Designing a nanobody against a helix-turn-helix protein

How does a binder cover exposed hydrophobic side chains on a helical surface while also satisfying the polar groups around them? That was the problem posed by our target, a helix-turn-helix protein from Gammaproteobacteria, where leucine and isoleucines lay among amides, charged side chains and a tyrosine. The structures and binding effects that follow were all predicted by computation, and none should be taken as an experimental finding.

Here is the target: MDNAECLSSIVGKELKKLRKEAGYNLGQFAKLINKSEQQLFRYERCVNKIDIDTLINSLIILDTDIALFFTRITKIYNKEEDSLCRTPVINI

And here is the starting nanobody: EVQLVESGGGLVQPGRSLTLSCAASGFTISGNPVGWYRQAPGKQRELVAAINGGNLVYADSVKGRFTISRDNAKNSIYLQMNSLRPEDTALYYCAAHVLAELRAYWGQGTQVTVSS

Modelled complex:
Amino acid sequence: MDNAECLSSIVGKELKKLRKEAGYNLGQFAKLINKSEQQLFRYERCVNKIDIDTLINSLIILDTDIALFFTRITKIYNKEEDSLCRTPVINI
Amino acid sequence: EVQLVESGGGLVQPGRSLTLSCAASGFTISGNPVGWYRQAPGKQRELVAAINGGNLVYADSVKGRFTISRDNAKNSIYLQMNSLRPEDTALYYCAAHVLAELRAYWGQGTQVTVSS
């Protein structure tokens, strides 16, 4: 798994978390961002990489601070690189 | 300057109807996601209904009873609320997600109280 794929996975997972915290089911939010439910499902699971315009529009609809979102992605990336993208060995 | 002004709230008996109105200025509603949200005391704000382009979105709890619509000429959105229940009691907010400004705007809210 390359670093770009790991970032997209973190972004999709955080987008799903924010959507659920805002109280939207998949179908409701997909309609709000003018995407199909299947497209949104694939973005959230990183089967498809989300484009920047769709991500930003989604964050606006979720009333989310865009800068804070990317700060959070960076923090998770540093942790996820240890566990997901470059799996840490237990016997370090 | 973006402004959203809600009106049409009030006290009504269960089973009756109300129409909420939201007048928008400073942007065109047809180009942006707009909708109605509500917050009851002690609860989180929740989606009621929204429009984005040709897509209409409803909370499950209001489907079949509430109808969102828009009038582009008046730059306004409406919420027709039929068969009102005590559970619909809340402060109702109009919201717009103004994409050109990368932010959301909220009205001050209009109170709907459904009580015997």

We count residues sequentially along each chain, without an antibody numbering scheme. At the start, the binder's CDR2 loop lay against target Q28, K31, L32 and N34, while CDR3 covered target N57, I60, I61 and D63. P33 in CDR1 met target I61, and the framework reached target Y24 and D63. Each mutant was made from the best design so far, the current lead, and compared with it.

Mutant 1. We began in CDR3 with L99F, at a leucine that rested on target N57 and I60. The replacement left predicted binding essentially unchanged. The phenylalanine kept those neighbors and also reached target I61, but the added contact brought no clear benefit, and the starting design remained the current lead.

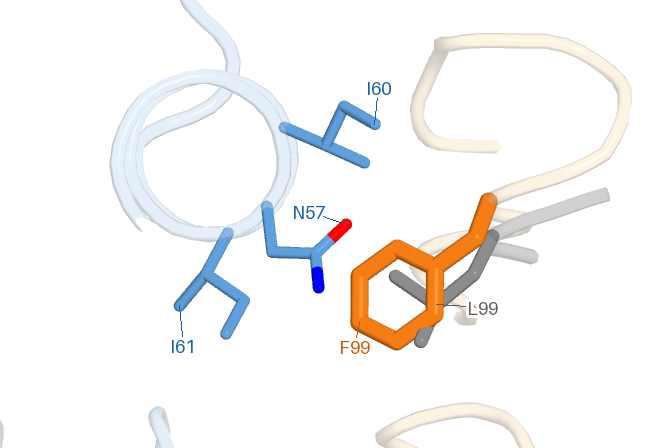
L99F beside target N57, I60 and I61, with the old side chain in gray, the new one in orange and target residues in blue. Here and below, any dashes link polar atoms that lie close in one sampled model; a bond that most other predictions lack is treated as absent in the text.

Mutant 2. H97F replaced a CDR3 histidine that hydrogen-bonded to the backbone of target I60 and leaned on I61. The short version was likely better binding, and this became the current lead. The phenylalanine gave up the hydrogen bond and lay against both isoleucines. Presumably a nonpolar ring suited that hydrophobic patch better than an imidazole, which pays a price for leaving water.

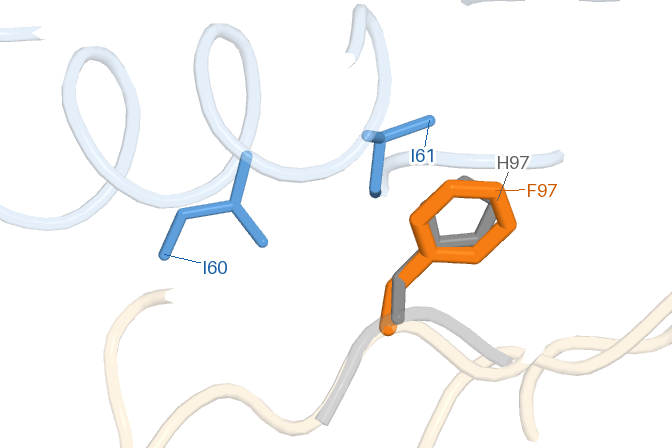
H97F with target I60 and I61.

Mutant 3. Over in CDR2, L56R changed a leucine that only grazed target K31. Here the predicted verdict was neutral, and the leucine stayed. The arginine likewise only brushed K31. Elsewhere, binder W106 gained packing against target D63, while binder N55 lost its packing against K31. Position 56 was probably too peripheral for the new charge to matter.

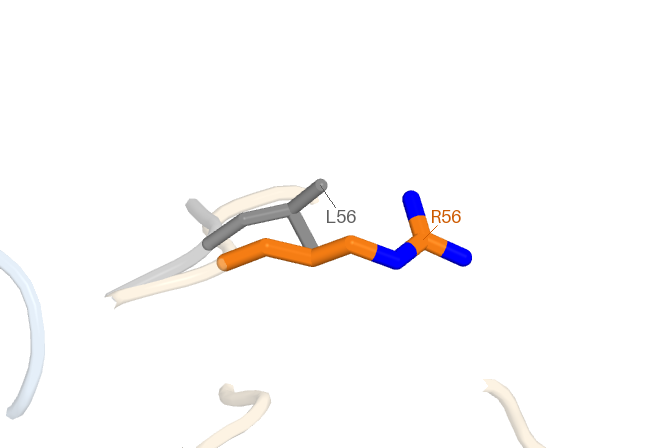
L56R, with no target residue near enough to be drawn.

Mutant 4. N52E+N55L changed two CDR2 asparagines. N52 had rested on target L32 and hydrogen-bonded to its backbone, and N55 had done the same with target K31 while also bonding to N34. The pair was predicted to be strongly affinity-reducing and was dropped. The binder could no longer be placed reliably on the target, so there were no new contacts to read. Neither new side chain normally donates a hydrogen bond, which was a plausible cause, but we could not divide the blame between them.

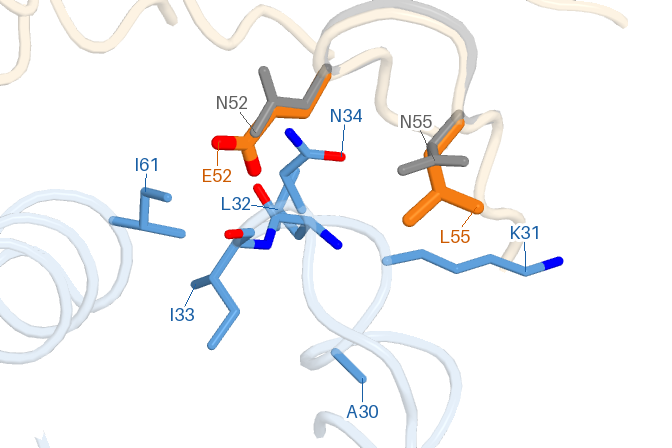
N52E+N55L laid onto the current lead's pose, with target A30, K31, L32, I33, N34 and I61.

Mutant 5. A104Y replaced a CDR3 alanine that sat against target D63. Relative to the current lead, predicted binding deteriorated sharply, so the alanine stayed. No dependable arrangement of the complex emerged. A space that accommodated a methyl group may have had no room for a phenol ring.

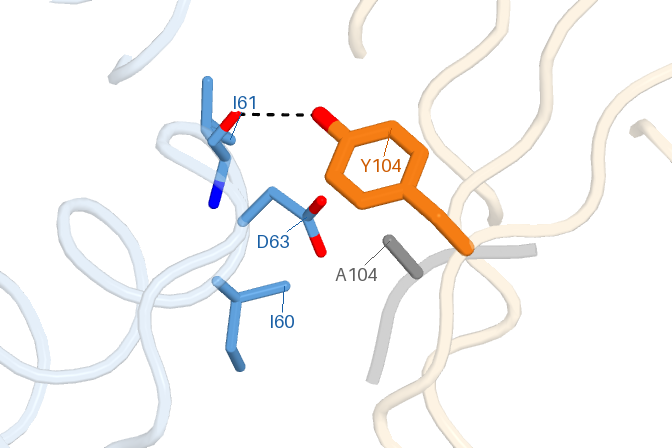
A104Y with target I60, I61 and D63.

Mutant 6. A100P changed another CDR3 alanine, this one without a consistent target contact. It left modelled binding about where it was and was not kept. The proline did not engage the target either. Proline restricts the backbone, so its tolerance suggested that the loop could accept that constraint here.

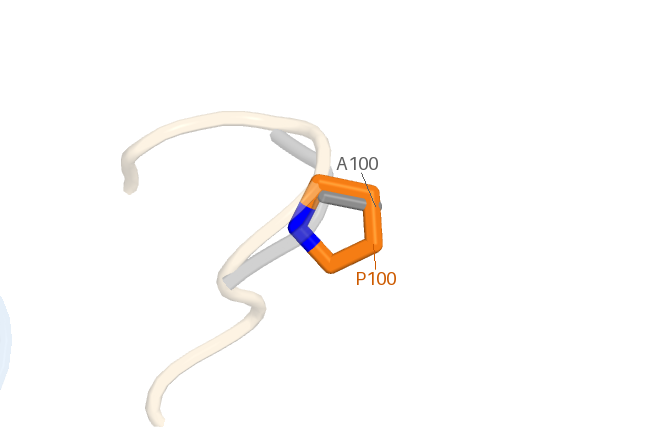
A100P, with no target residue within drawing distance.

Mutant 7. L99V shortened the CDR3 leucine that lay on target N57 and I60. In brief, there was likely no change in binding, and the current lead stood. The valine only skimmed those residues, and packing was also lost between binder P33 and target I61 and between binder N55 and target K31. Close contact from position 99 was apparently dispensable.

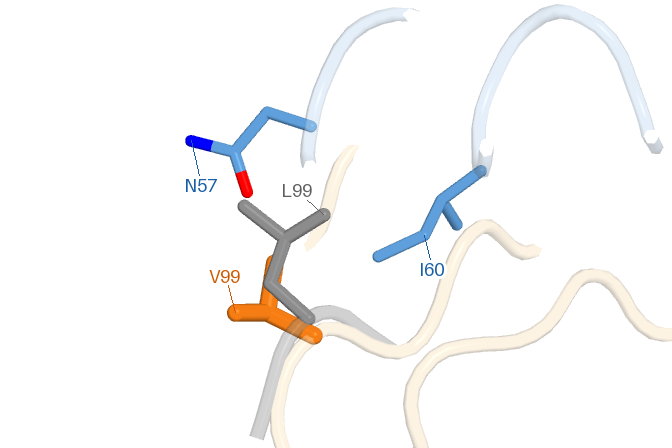
L99V with target N57 and I60.

Mutant 8. N52I+N55G brought us back to the CDR2 asparagines, with their hydrogen bonds to target N34 and the backbone of K31 and L32. The computed verdict was heavily unfavorable, and both replacements were discarded. The binder found no well-defined position. Isoleucine and glycine offer no side-chain hydrogen bonds, and glycine can loosen a loop. As with mutant 4, lost polar contacts were a reasonable explanation, though neither position was tested alone here.

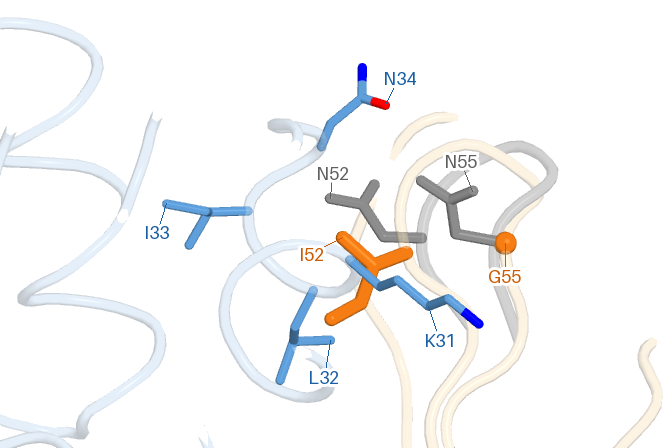
N52I+N55G superimposed on the current lead's pose, with target K31, L32, I33 and N34.

Mutant 9. Further along CDR2 came V57D+Y58Q. The valine had nestled among target Q28, K31 and L32, and the tyrosine's backbone had hydrogen-bonded to Q28. The prediction marked this pair as severely affinity-reducing, and it was set aside. No trustworthy complex remained to inspect. Pressing a carboxylate against a leucine would be costly, which made V57D a suspect, although Y58Q could have contributed.

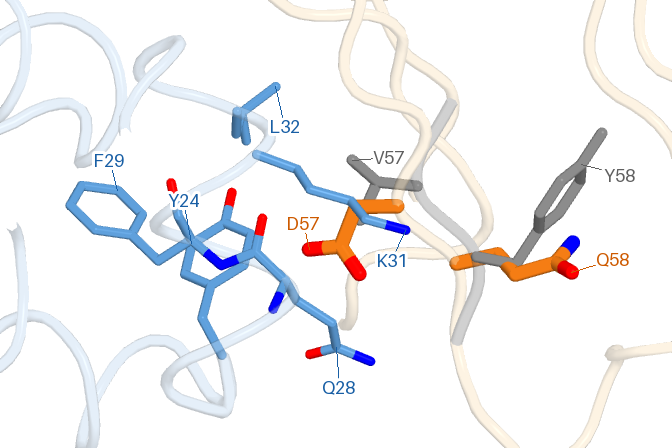
V57D+Y58Q laid onto the current lead's pose, with target Y24, Q28, F29, K31 and L32.

Mutant 10. Y58T changed only that tyrosine, whose link to target Q28 ran through its backbone. Against the current lead, expected binding held roughly steady, and the tyrosine stayed. The threonine had no persistent target contact, so neither the ring nor that hydrogen bond seemed essential. This added to the suspicion of V57D in mutant 9, without settling the matter.

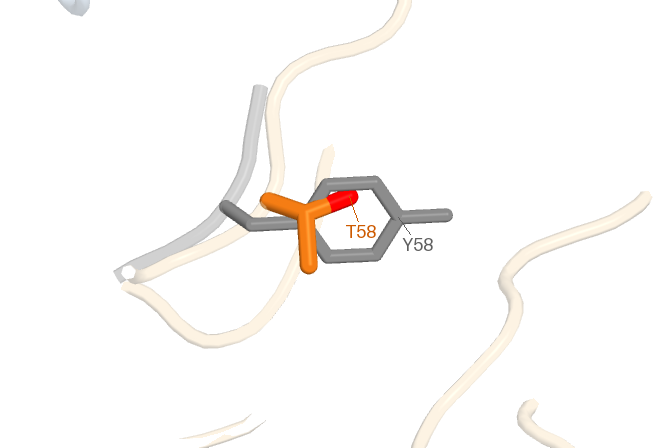
Y58T, with no target residue close enough to show.

Mutant 11. R103Q removed the charge from a CDR3 arginine that made only glancing contact with target I60. It greatly weakened predicted binding and was not carried forward. The binder's placement became uncertain, a result that so faint a contact did not explain. The arginine might have supported the shape of the loop, but that was conjecture.

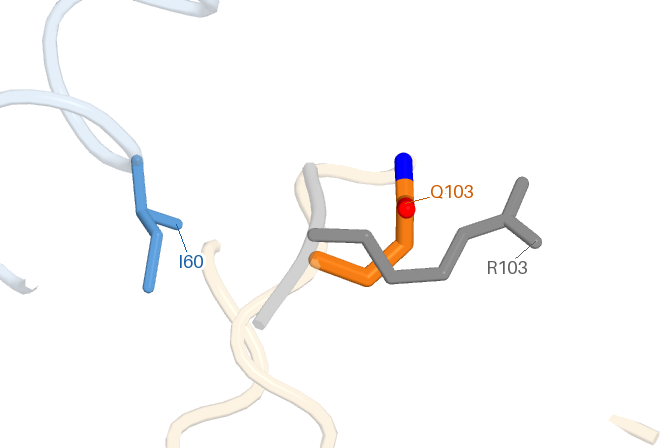
R103Q overlaid on the current lead's pose, with target I60.

Mutant 12. V98L+L99F enlarged two CDR3 neighbors. The valine had no regular contact with the target, while the leucine lay on target N57 and I60. The upshot was likely better binding, and both replacements joined H97F in the current lead. L98 just reached target I60, F99 spread across N57, I60 and I61, and binder N52 gained a hydrogen bond to the backbone of target K31. L99F alone had been neutral, which hinted at a role for L98. That test predated H97F, however, so the gain could also have come from these side chains fitting together.

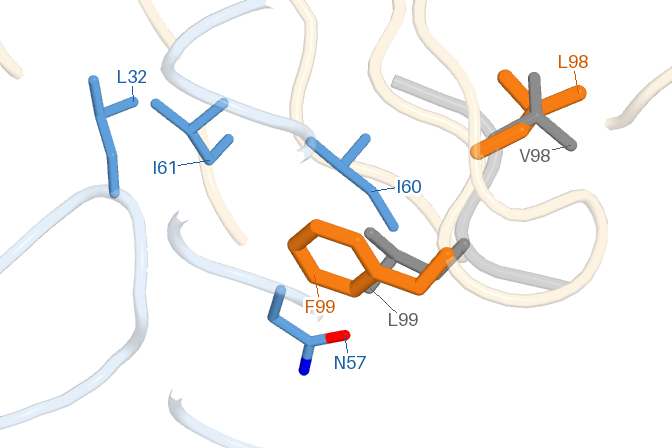
V98L+L99F with target L32, N57, I60 and I61.

Mutant 13. N55D changed a CDR2 asparagine that, in the current lead, simply rested against target K31. The predicted verdict was favorable, and the replacement was carried forward. The aspartate still lay against K31, and binder N52 gained a hydrogen bond to target N34. A negative charge near the lysine may have helped, though no salt bridge appeared. The benefit could equally have come through the neighboring asparagine.

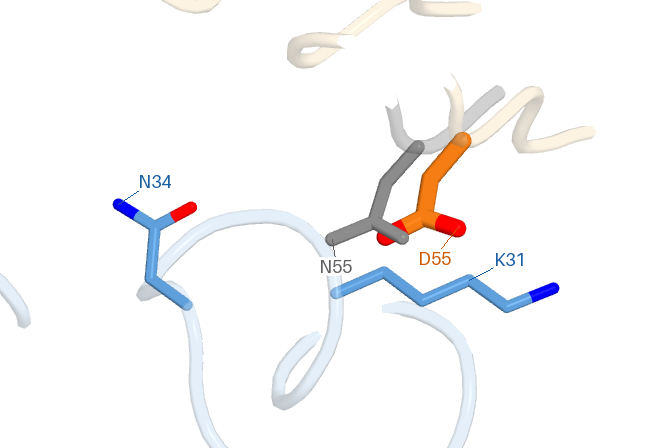
N55D with target K31 and N34.

Mutant 14. V57H put an imidazole in place of the CDR2 valine seated among target Q28, K31 and L32. It was computed to be strongly affinity-reducing, and the valine stayed. No convincing binding arrangement was found. Histidine is both larger and more polar than valine, and either property could have spoiled the fit. This time the effect could be traced to position 57 alone.

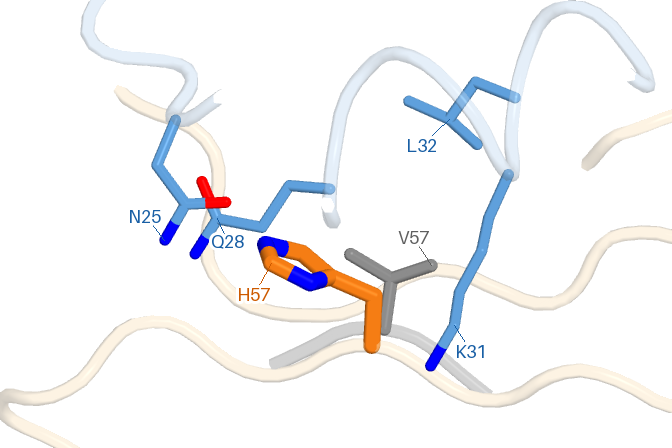
V57H laid onto the current lead's pose, with target N25, Q28, K31 and L32.

Mutant 15. V57I added one carbon to the same valine, still beside target Q28, K31 and L32. Relative to the current lead, predicted binding persisted nearly unchanged, and the replacement was not adopted. The isoleucine kept the same partners. Taken with the aspartate and histidine results, this suggested a position that accepted a little extra bulk if the side chain remained aliphatic.

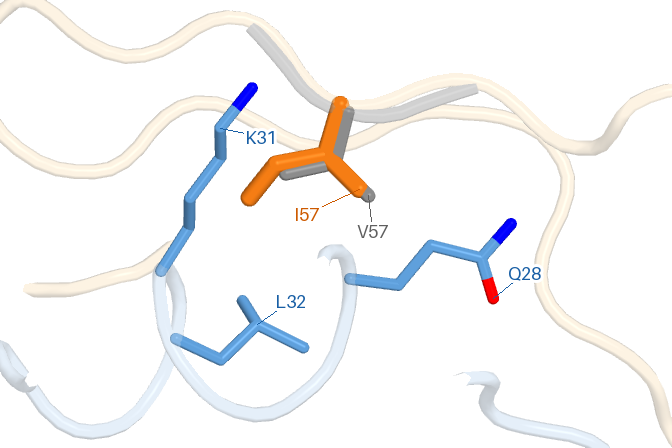
V57I with target Q28, K31 and L32.

Mutant 16. In CDR1, I29V trimmed an isoleucine that had no lasting contact with the target. This left computed binding much the same, and the current lead stood. The valine also stayed out of the interface, where such a conservative change presumably had little to disturb.

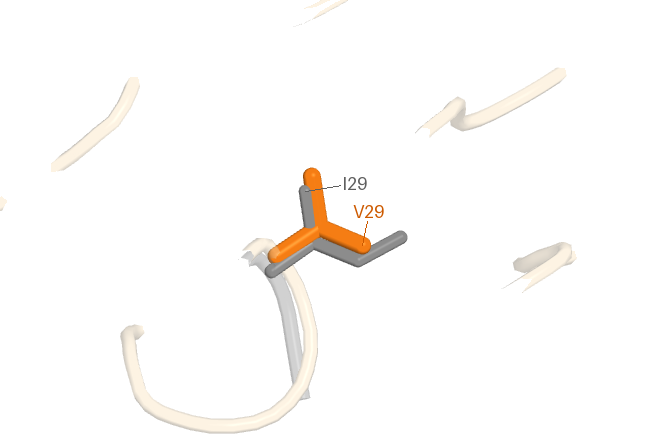
I29V, with no target residue near enough to appear.

Mutant 17. F99Y+L102M changed two CDR3 residues, the phenylalanine covering target N57, I60 and I61 and the leucine resting on I60. The short version was likely much worse binding, so neither was kept. The complex could not be modelled with any certainty. The tyrosine's hydroxyl might have been buried without a partner, or the flexible methionine might have fitted I60 less well. This pair could not tell us which.

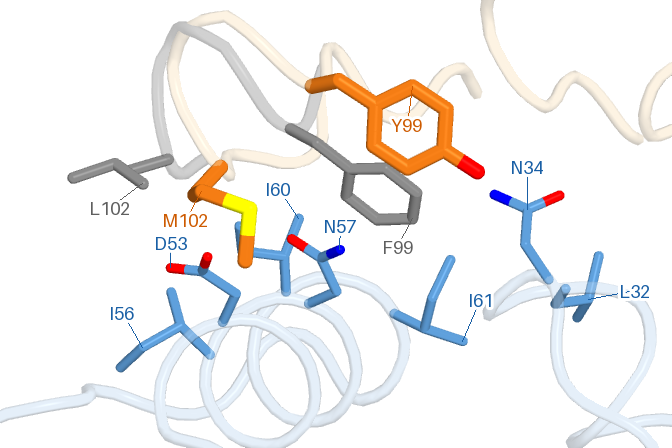
F99Y+L102M superimposed on the current lead's pose, with target L32, N34, D53, I56, N57, I60 and I61.

Mutant 18. D55W exchanged the CDR2 aspartate lying against target K31 for a large aromatic side chain. The modelled verdict was neutral, and the aspartate stayed. The tryptophan also lay against K31, so a negative charge was evidently not required here. A lysine offers both a charge and a hydrocarbon stem, and the two side chains may have suited it in different ways.

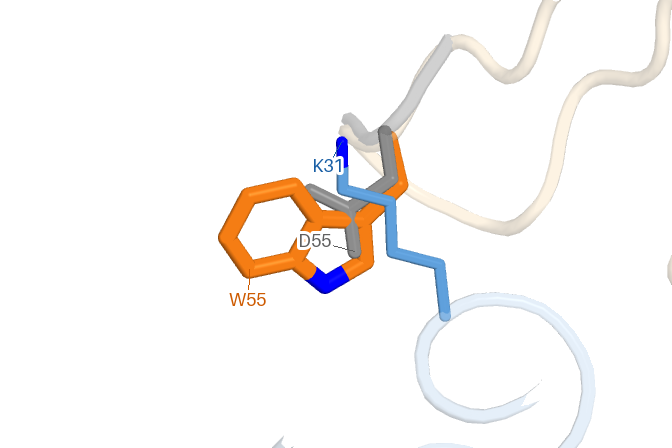
D55W with target K31.

Mutant 19. F99T placed a small polar residue where the CDR3 ring had covered target N57, I60 and I61. It was predicted to be about affinity-neutral, and the phenylalanine stayed. The threonine hydrogen-bonded to target N57, while binder A104 picked up contact with target D63. Those gains may have offset the lost packing, although the earlier valine had already suggested that this position did not need bulk.

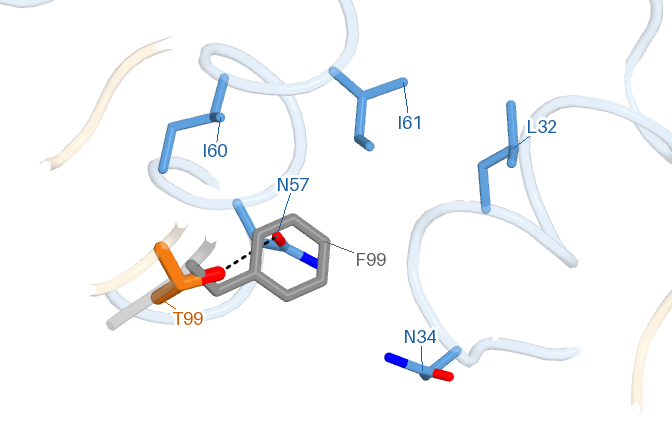
F99T with target L32, N34, N57, I60 and I61.

That left mutant 13 as the best design overall. It carried N55D+H97F+V98L+L99F, its interface was modelled with confidence, and it was predicted to bind far better than the starting nanobody.

Here is its sequence: EVQLVESGGGLVQPGRSLTLSCAASGFTISGNPVGWYRQAPGKQRELVAAINGGDLVYADSVKGRFTISRDNAKNSIYLQMNSLRPEDTALYYCAAFLFAELRAYWGQGTQVTVSS

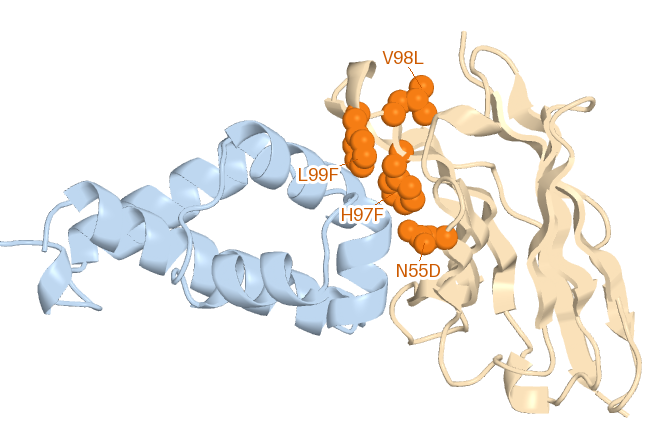
The whole final complex, with the target in pale blue, the binder in pale orange and the side chains that differ from the start as orange spheres.

So what did this target want from a binder? At target I60 and I61, the predictions favored hydrophobic cover from CDR3, most clearly a phenylalanine at binder position 97, accompanied by the L98 and F99 pair and by L102. At target Q28, K31 and L32, they favored a compact aliphatic side chain at binder position 57, either valine or isoleucine. Beside it, the best design kept N52, whose amide hydrogen-bonded to the target backbone and to N34. Binder position 55 did about as well with tryptophan as with aspartate, and position 99 tolerated smaller side chains.

Around that center, binder P33 met target I61, Y37 and L47 met target Y24, and R45 and W106 engaged target D63 through a salt bridge and a hydrogen bond, respectively. None of these was varied, so their importance remained untested.

The predictions argued against histidine, and probably a charge, at binder position 57, against a large ring at 104, and against giving up R103 for glutamine. They also disfavored both joint replacements of N52 and N55, as well as F99Y+L102M. Overall, they favored closely fitting nonpolar side chains over the target's leucine and isoleucines, with hydrogen-bonding partners preserved along the polar rim.